A tyrosine near the end of a helix, just ahead of a proline-rich loop, is the landmark of this site on kinesin light chain from Rotaria. The target sequence may represent just one domain of the protein.

Target sequence: MGDYLKSLCSHEKALEMLQKTLPQNHPSLANSYSNIGLVHMSMGEYTKAILCYEKALEIRQKIFPSNHPDLATSYNDMGLINAKTGEYSKALSFYEKAVEMYENAPSPDHPNLAISYNNIG

The binder is a 75-residue minibinder.

Starting sequence: MSRASRFARRDPDEAFRAAVRLLRFVREHPELISLDGARELREAFSAAKEEAPDKDDYDEIIREFDEVIAELERQ

Predicted starting complex, target first:
Amino acid sequence: MGDYLKSLCSHEKALEMLQKTLPQNHPSLANSYSNIGLVHMSMGEYTKAILCYEKALEIRQKIFPSNHPDLATSYNDMGLINAKTGEYSKALSFYEKAVEMYENAPSPDHPNLAISYNNIG
Amino acid sequence: MSRASRFARRDPDEAFRAAVRLLRFVREHPELISLDGARELREAFSAAKEEAPDKDDYDEIIREFDEVIAELERQ
């Protein structure tokens, strides 16, 4: 419990600094939102996690082509959080989008369908 | 009836096709899914089955996915 709070504080400070120095749709902002979303999900704060993951997805949809691995990660994150909250039809649709992106743009450098990208738990 | 109503009925069919595609992908790339992720997907398939017009199709997908979970548990 305390480790999550310390991690959340660090990520929120980083987000605040990035928001002051970066344009609104910068990849680093999306990464920051994803990190915060993951911490909230690990703490069981699913409403806050959804808001963070939605923001990351919104940014990545605007700046990345449909085959970018970070965009696929956002769809996978949305699948996971919707499954956790019982929105199973949404979860399957998001997971399917992530798989489509992986199948259409396989990259040997970063195979990134991260349905389980975080395996700490 | 409304276009929204007809579109909503097609969402369960799209969910079924997504489930089939996910099962195929996971079988081809088992290294990309963790045990916890597989369990979450299995719960999503079970919930989608309860709203499906044809539950027997989902039973087959769930059975095959349980085999994936069992294989992951042996690792």

None of these binders has been made or assayed, so every structure and every effect on binding is a prediction. Each step mutates the parent, meaning the best design so far, and is compared with it. The first parent is the starting design, which the calculation cannot place on the target with confidence. Mutations always refer to the binder.

## Step 1: A44I

A44I, in helix 2, leaves the ranking about where it was. Isoleucine offers more hydrophobic surface than alanine, but the binder lacks a reliable pose with either residue, so there are no contacts to compare. The starting design remains the parent.

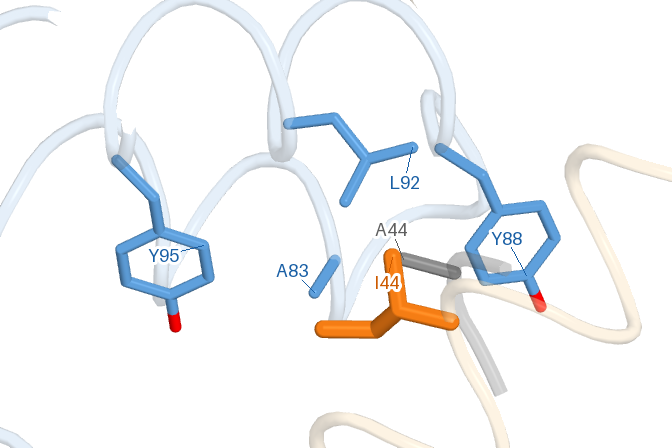
A44I beside target A83, Y88, L92 and Y95, with the old side chain gray, the new one orange and target residues blue. Each close-up shows one of several predicted models, with close polar atoms joined by dashes; some don't hold up in repeat predictions, and the text doesn't count them.

## Step 2: G37N/E40D/L41I

The helix 2 combination G37N/E40D/L41I is disfavored by the calculation. It gives a glycine a polar side chain, shortens an acid and moves a hydrophobic branch closer to the backbone. Placement stays uncertain, so contacts cannot explain the drop. The parent is kept.

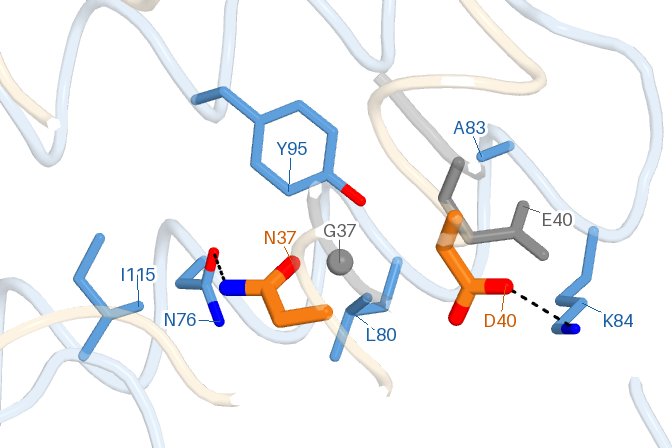
E40D and G37N with target L80, A83, K84, Y95 and I115.

## Step 3: R21H/L22V/H29Y

With R21H/L22V/H29Y, the design ranks lower. Helix 1 loses a long, positively charged side chain and some hydrophobic bulk, while the following loop gains a tyrosine. Neither design docks convincingly, and the three effects cannot be separated. The mutations are dropped.

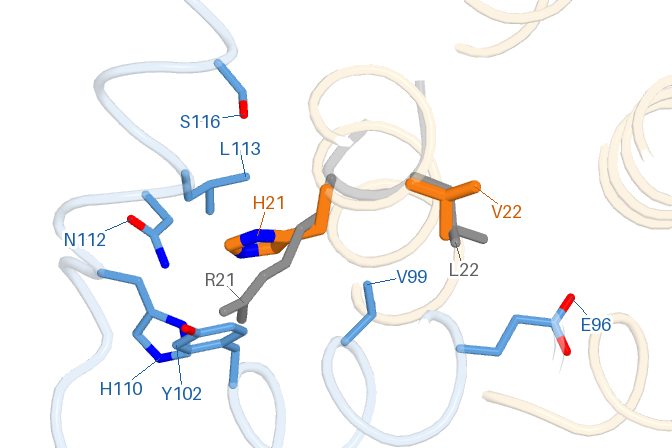
R21H and L22V near target E96, V99, Y102 and L113, with the old binder laid onto the new pose.

## Step 4: L32N/D36H/L41H

L32N/D36H/L41H also ranks below the parent and is set aside. Two leucines, one in the loop and one in helix 2, become polar, and a helix 2 aspartate becomes histidine. The loss of hydrophobic surface may matter, but there is no trustworthy pose to check this against.

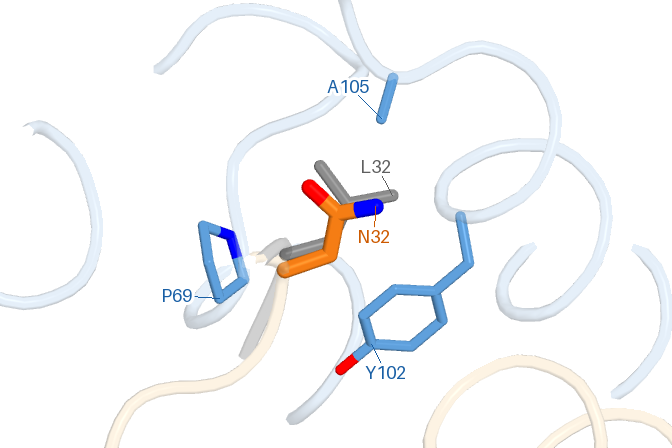
L32N near target P69, Y102 and A105, with the old binder laid onto the new pose.

## Step 5: A48V

A48V, in helix 2, improves the modelled interface. The binder now takes up a well-defined position, with V48 resting against target L92. Valine's branched side chain probably reaches this leucine better than alanine's methyl does, helping to seat the helix. This design becomes the parent.

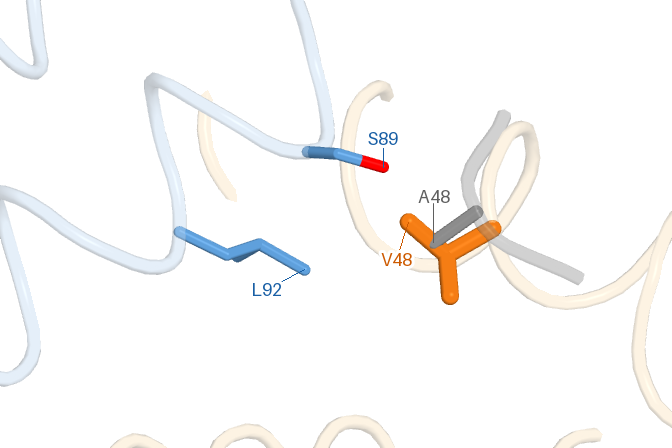
A48V with target S89 and L92.

## Step 6: A47L

The neighboring mutation A47L is disfavored. In the parent, A47 lies against the ring of target Y88, but with leucine the binder's placement becomes uncertain again. Leucine suits an aromatic partner chemically, so the likelier problem is that it is too long for the space. A47 stays.

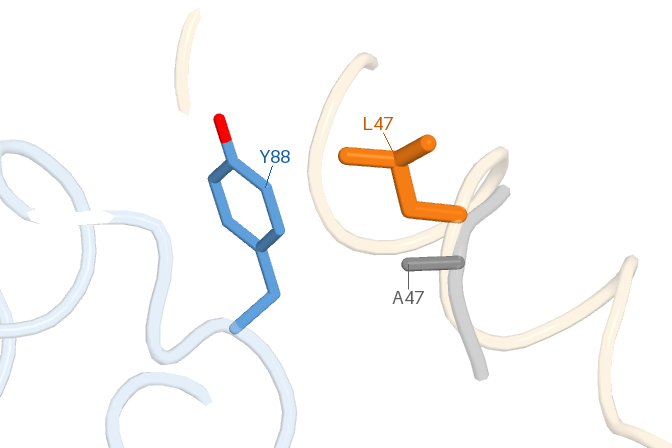
A47L with target Y88.

## Step 7: F25V/F45Y/V48K

Under F25V/F45Y/V48K, the modelled interface deteriorates. In the parent, F25 of helix 1 covers target V99, Y102 and L113, while F45 and V48 of helix 2 both meet target L92. The variant has no dependable pose. Shrinking one ring, adding a hydroxyl to the other and putting a charge beside L92 could each spoil hydrophobic packing, and their shares are unknown. All three are discarded.

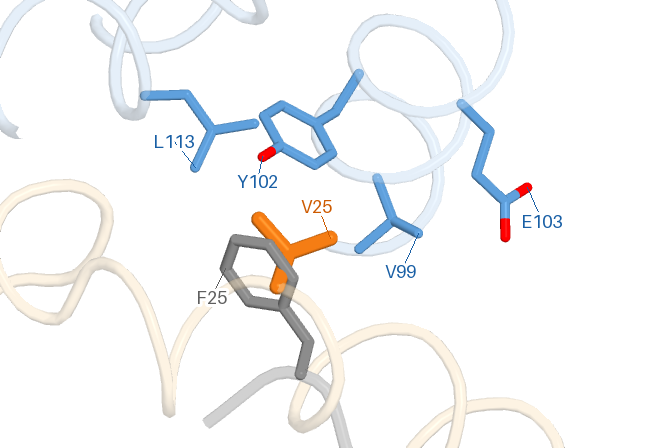
F25V with target V99, Y102, E103 and L113.

## Step 8: E31Y

E31Y, in the loop, makes no real difference to the ranking. The glutamate has no consistent partner on the target, and the tyrosine only grazes target Y102. This position seems too peripheral for a ring to bury much surface. The parent is unchanged.

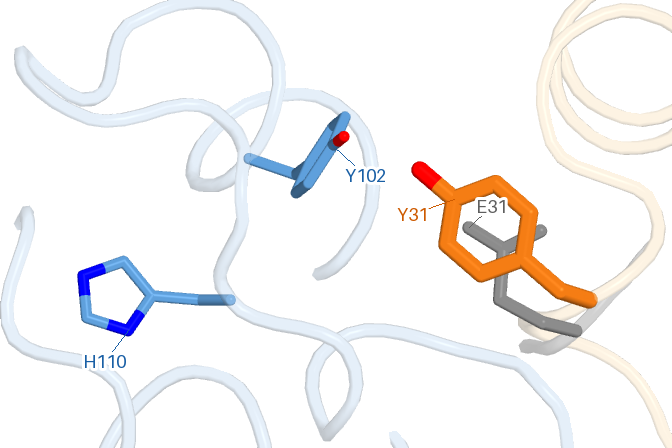
E31Y with target Y102 and H110.

## Step 9: E40A

For E40A, in helix 2, the calculation shows no clear preference. E40 lies along target K84 and forms a salt bridge with it, whereas alanine merely brushes target L80, A83 and Y95. The salt bridge appears dispensable, perhaps because water competes for both charges. With nothing gained, E40 is retained.

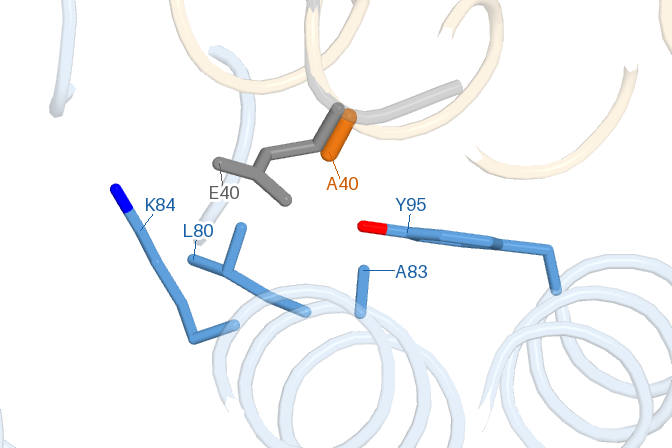
E40A with target L80, A83, K84 and Y95.

## Step 10: A47V

A47V ranks level with the parent and is not adopted. Valine sits against target Y88 just as alanine does. Together with step 6, this suggests that the position has room for a short branched side chain but not for leucine's longer reach.

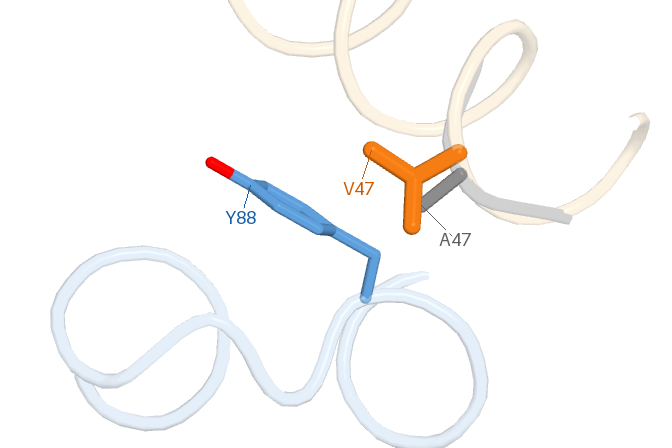
A47V with target Y88.

## Step 11: R21F

R21F, in helix 1, is strongly disfavored by the calculation. The arginine runs along target E96 and E100 and makes a salt bridge with E96. With phenylalanine, the binder can no longer be placed reliably. A nonpolar ring offers these carboxylates neither a charge nor a hydrogen bond donor, which probably accounts for the loss. The parent keeps R21.

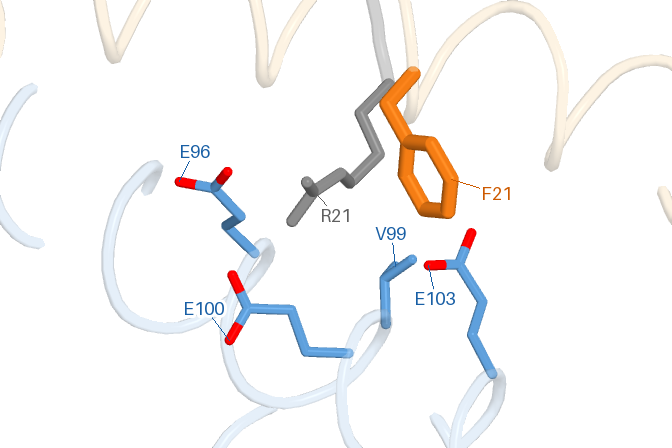
R21F with target E96, V99, E100 and E103, the variant laid onto the earlier design's pose.

## Step 12: L32Y

With L32Y, in the loop, the modelled interface improves greatly. The leucine contacts target Y102. The tyrosine keeps that contact, adds target H110 and hydrogen bonds to the backbone of target S107, while its own main chain pairs with that of target L113. Binder I33 loses its contact with target I115, but the net gain is still large.

Tyrosine seems well matched to this spot, with a ring for the aromatic neighbors and a hydroxyl for the exposed backbone of the target loop. This design is the new parent.

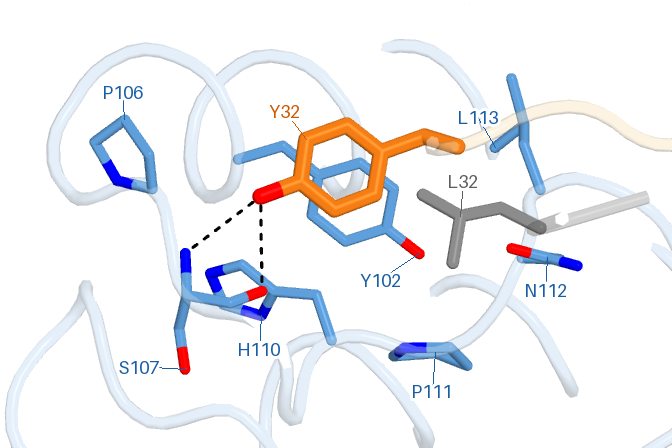
L32Y with target Y102, S107, H110 and L113.

## Step 13: D11Q/G37Q/A44V

D11Q/G37Q/A44V ranks far lower. Position 11, in helix 1, makes no lasting target contact with either residue. In helix 2, V44 keeps alanine's contact with target L92 and adds Y88. Q37, however, loses the light touch that glycine has with target L113, A114 and I115, and binder Y32 comes away from target H110. The glutamine may disturb the fit against the target loop, though this step does not isolate it. The parent stands.

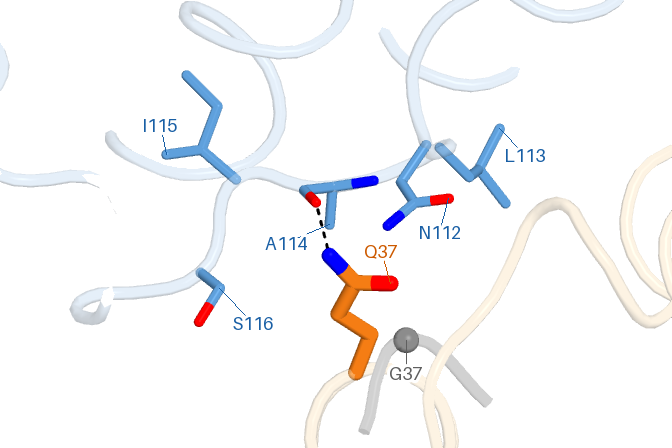
G37Q with target N112, L113, A114, I115 and S116.

## Step 14: D11Q/R21H/A44V

D11Q/R21H/A44V is favored by the calculation and becomes the parent. Q11 again has no regular partner, and V44 again spans target Y88 and L92. R21, which in the previous parent forms salt bridges with target E96, E100 and E103, gives way to a histidine that hydrogen bonds to E96 and E103 and leans on V99. Unlike phenylalanine, this ring can still serve the acidic patch.

No single mutation can take the credit, and R21H also appears in the lower-ranked combination of step 3. Comparison with step 13 does show that D11Q/A44V is compatible with a gain, which adds to the suspicion of G37Q.

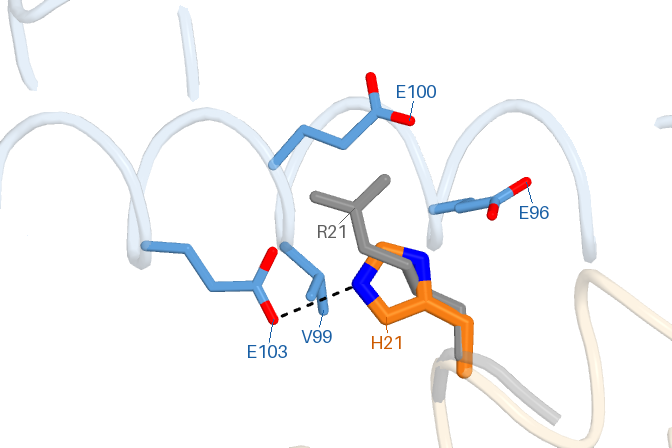
R21H with target E96, V99, E100 and E103.

## Step 15: E31D/S34N/G37F

The modelled interface deteriorates with E31D/S34N/G37F. In the loop, D31 skims target N112 as E31 does, and N34 trades serine's faint contacts with N112 and I115 for firmer contact with A114. In helix 2, F37 presses against target L80, Y95, L113 and A114, and elsewhere binder H21 picks up target E100. These added contacts do not explain the drop, although strain from a bulky ring in place of glycine is one possibility. None of the mutations is kept.

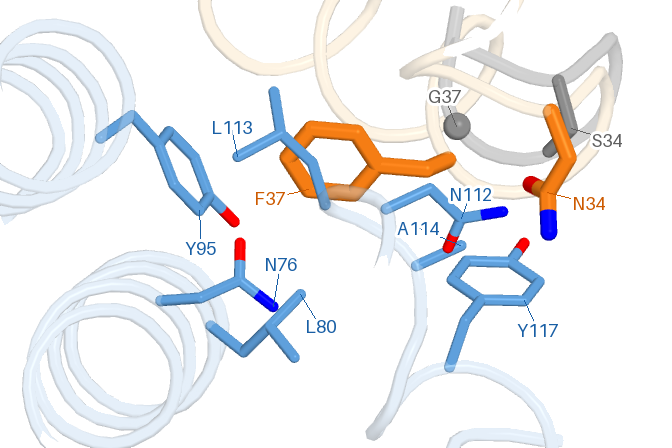
G37F and S34N with target L80, Y95, N112, L113 and A114.

## Step 16: L41R

L41R, in helix 2, sends the design far down the ranking. The leucine rests on target Y95, and with arginine the pose becomes unreliable. A long, charged side chain is probably hard to bury in this hydrophobic part of the site. Isoleucine and histidine here also belong to lower-ranked designs, though only alongside other mutations. L41 stays.

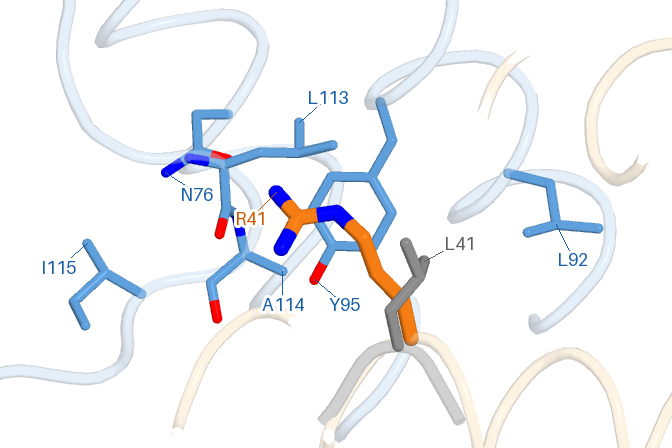
L41R with target L92, Y95, L113 and I115, the variant laid onto the earlier design's pose.

## Step 17: G37N

G37N on its own is heavily disfavored. Where glycine just skirts target L113, A114 and I115, asparagine lies against I115 and hydrogen bonds to its backbone, and the binder shifts on the target. The new bond apparently does not make up for that displacement. Every design that replaces G37 ranks below its parent, suggesting that this position needs to stay small. The glycine is retained.

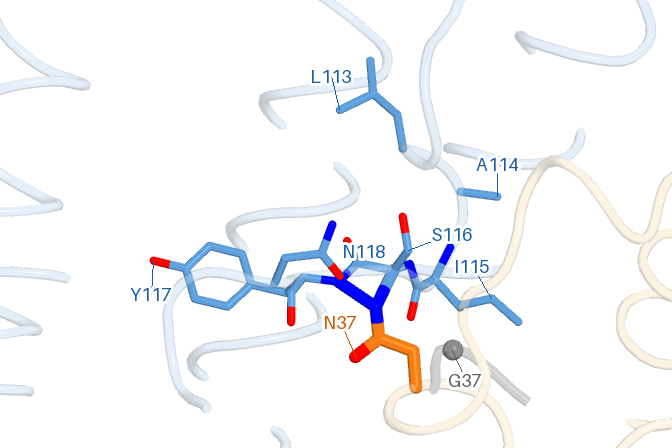
G37N with target L113, A114, I115 and S116.

## What the target wants

The best design is the one from step 14, carrying D11Q/R21H/L32Y/A44V/A48V. It ranks far above the start and has a confidently predicted interface.

Final sequence: MSRASRFARRQPDEAFRAAVHLLRFVREHPEYISLDGARELREVFSAVKEEAPDKDDYDEIIREFDEVIAELERQ

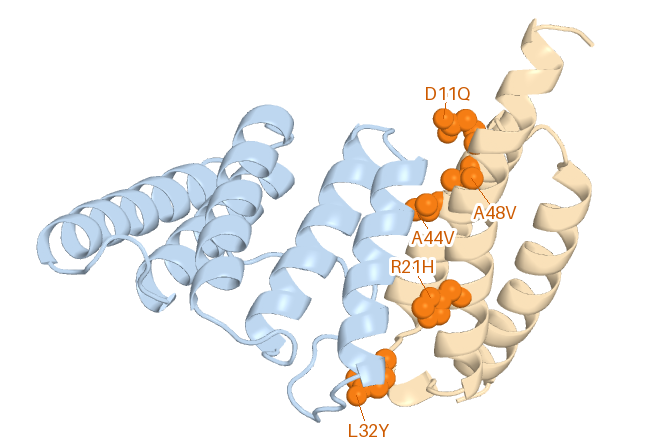
The final complex, with the target pale blue, the binder pale orange and the side chains that differ from the start as orange spheres.

The predictions favor a hydrophobic face built from both binder helices. Binder V44, F45 and V48 gather around target L92, with V44, A47 and V48 against Y88 and L41 on Y95. From helix 1, A18 meets target L92 and E96, L22 meets L92, Y95 and V99, and F25 covers V99, Y102 and E103. Valine at binder position 48 is enough to bring a defined pose, while position 47 accepts alanine or valine.

Two binder positions call for polar chemistry as well. Tyrosine at 32, the largest gain from a single mutation, combines packing against target Y102 and H110 with a hydrogen bond to the target loop. Position 21 suits a donor, histidine or arginine, facing the target's glutamates.

The calculation disfavors phenylalanine at binder position 21, arginine at 41, leucine at 47 and the larger residues tried in place of G37, even those that add contacts. It is largely indifferent to a ring at 31 and to the salt bridge from E40.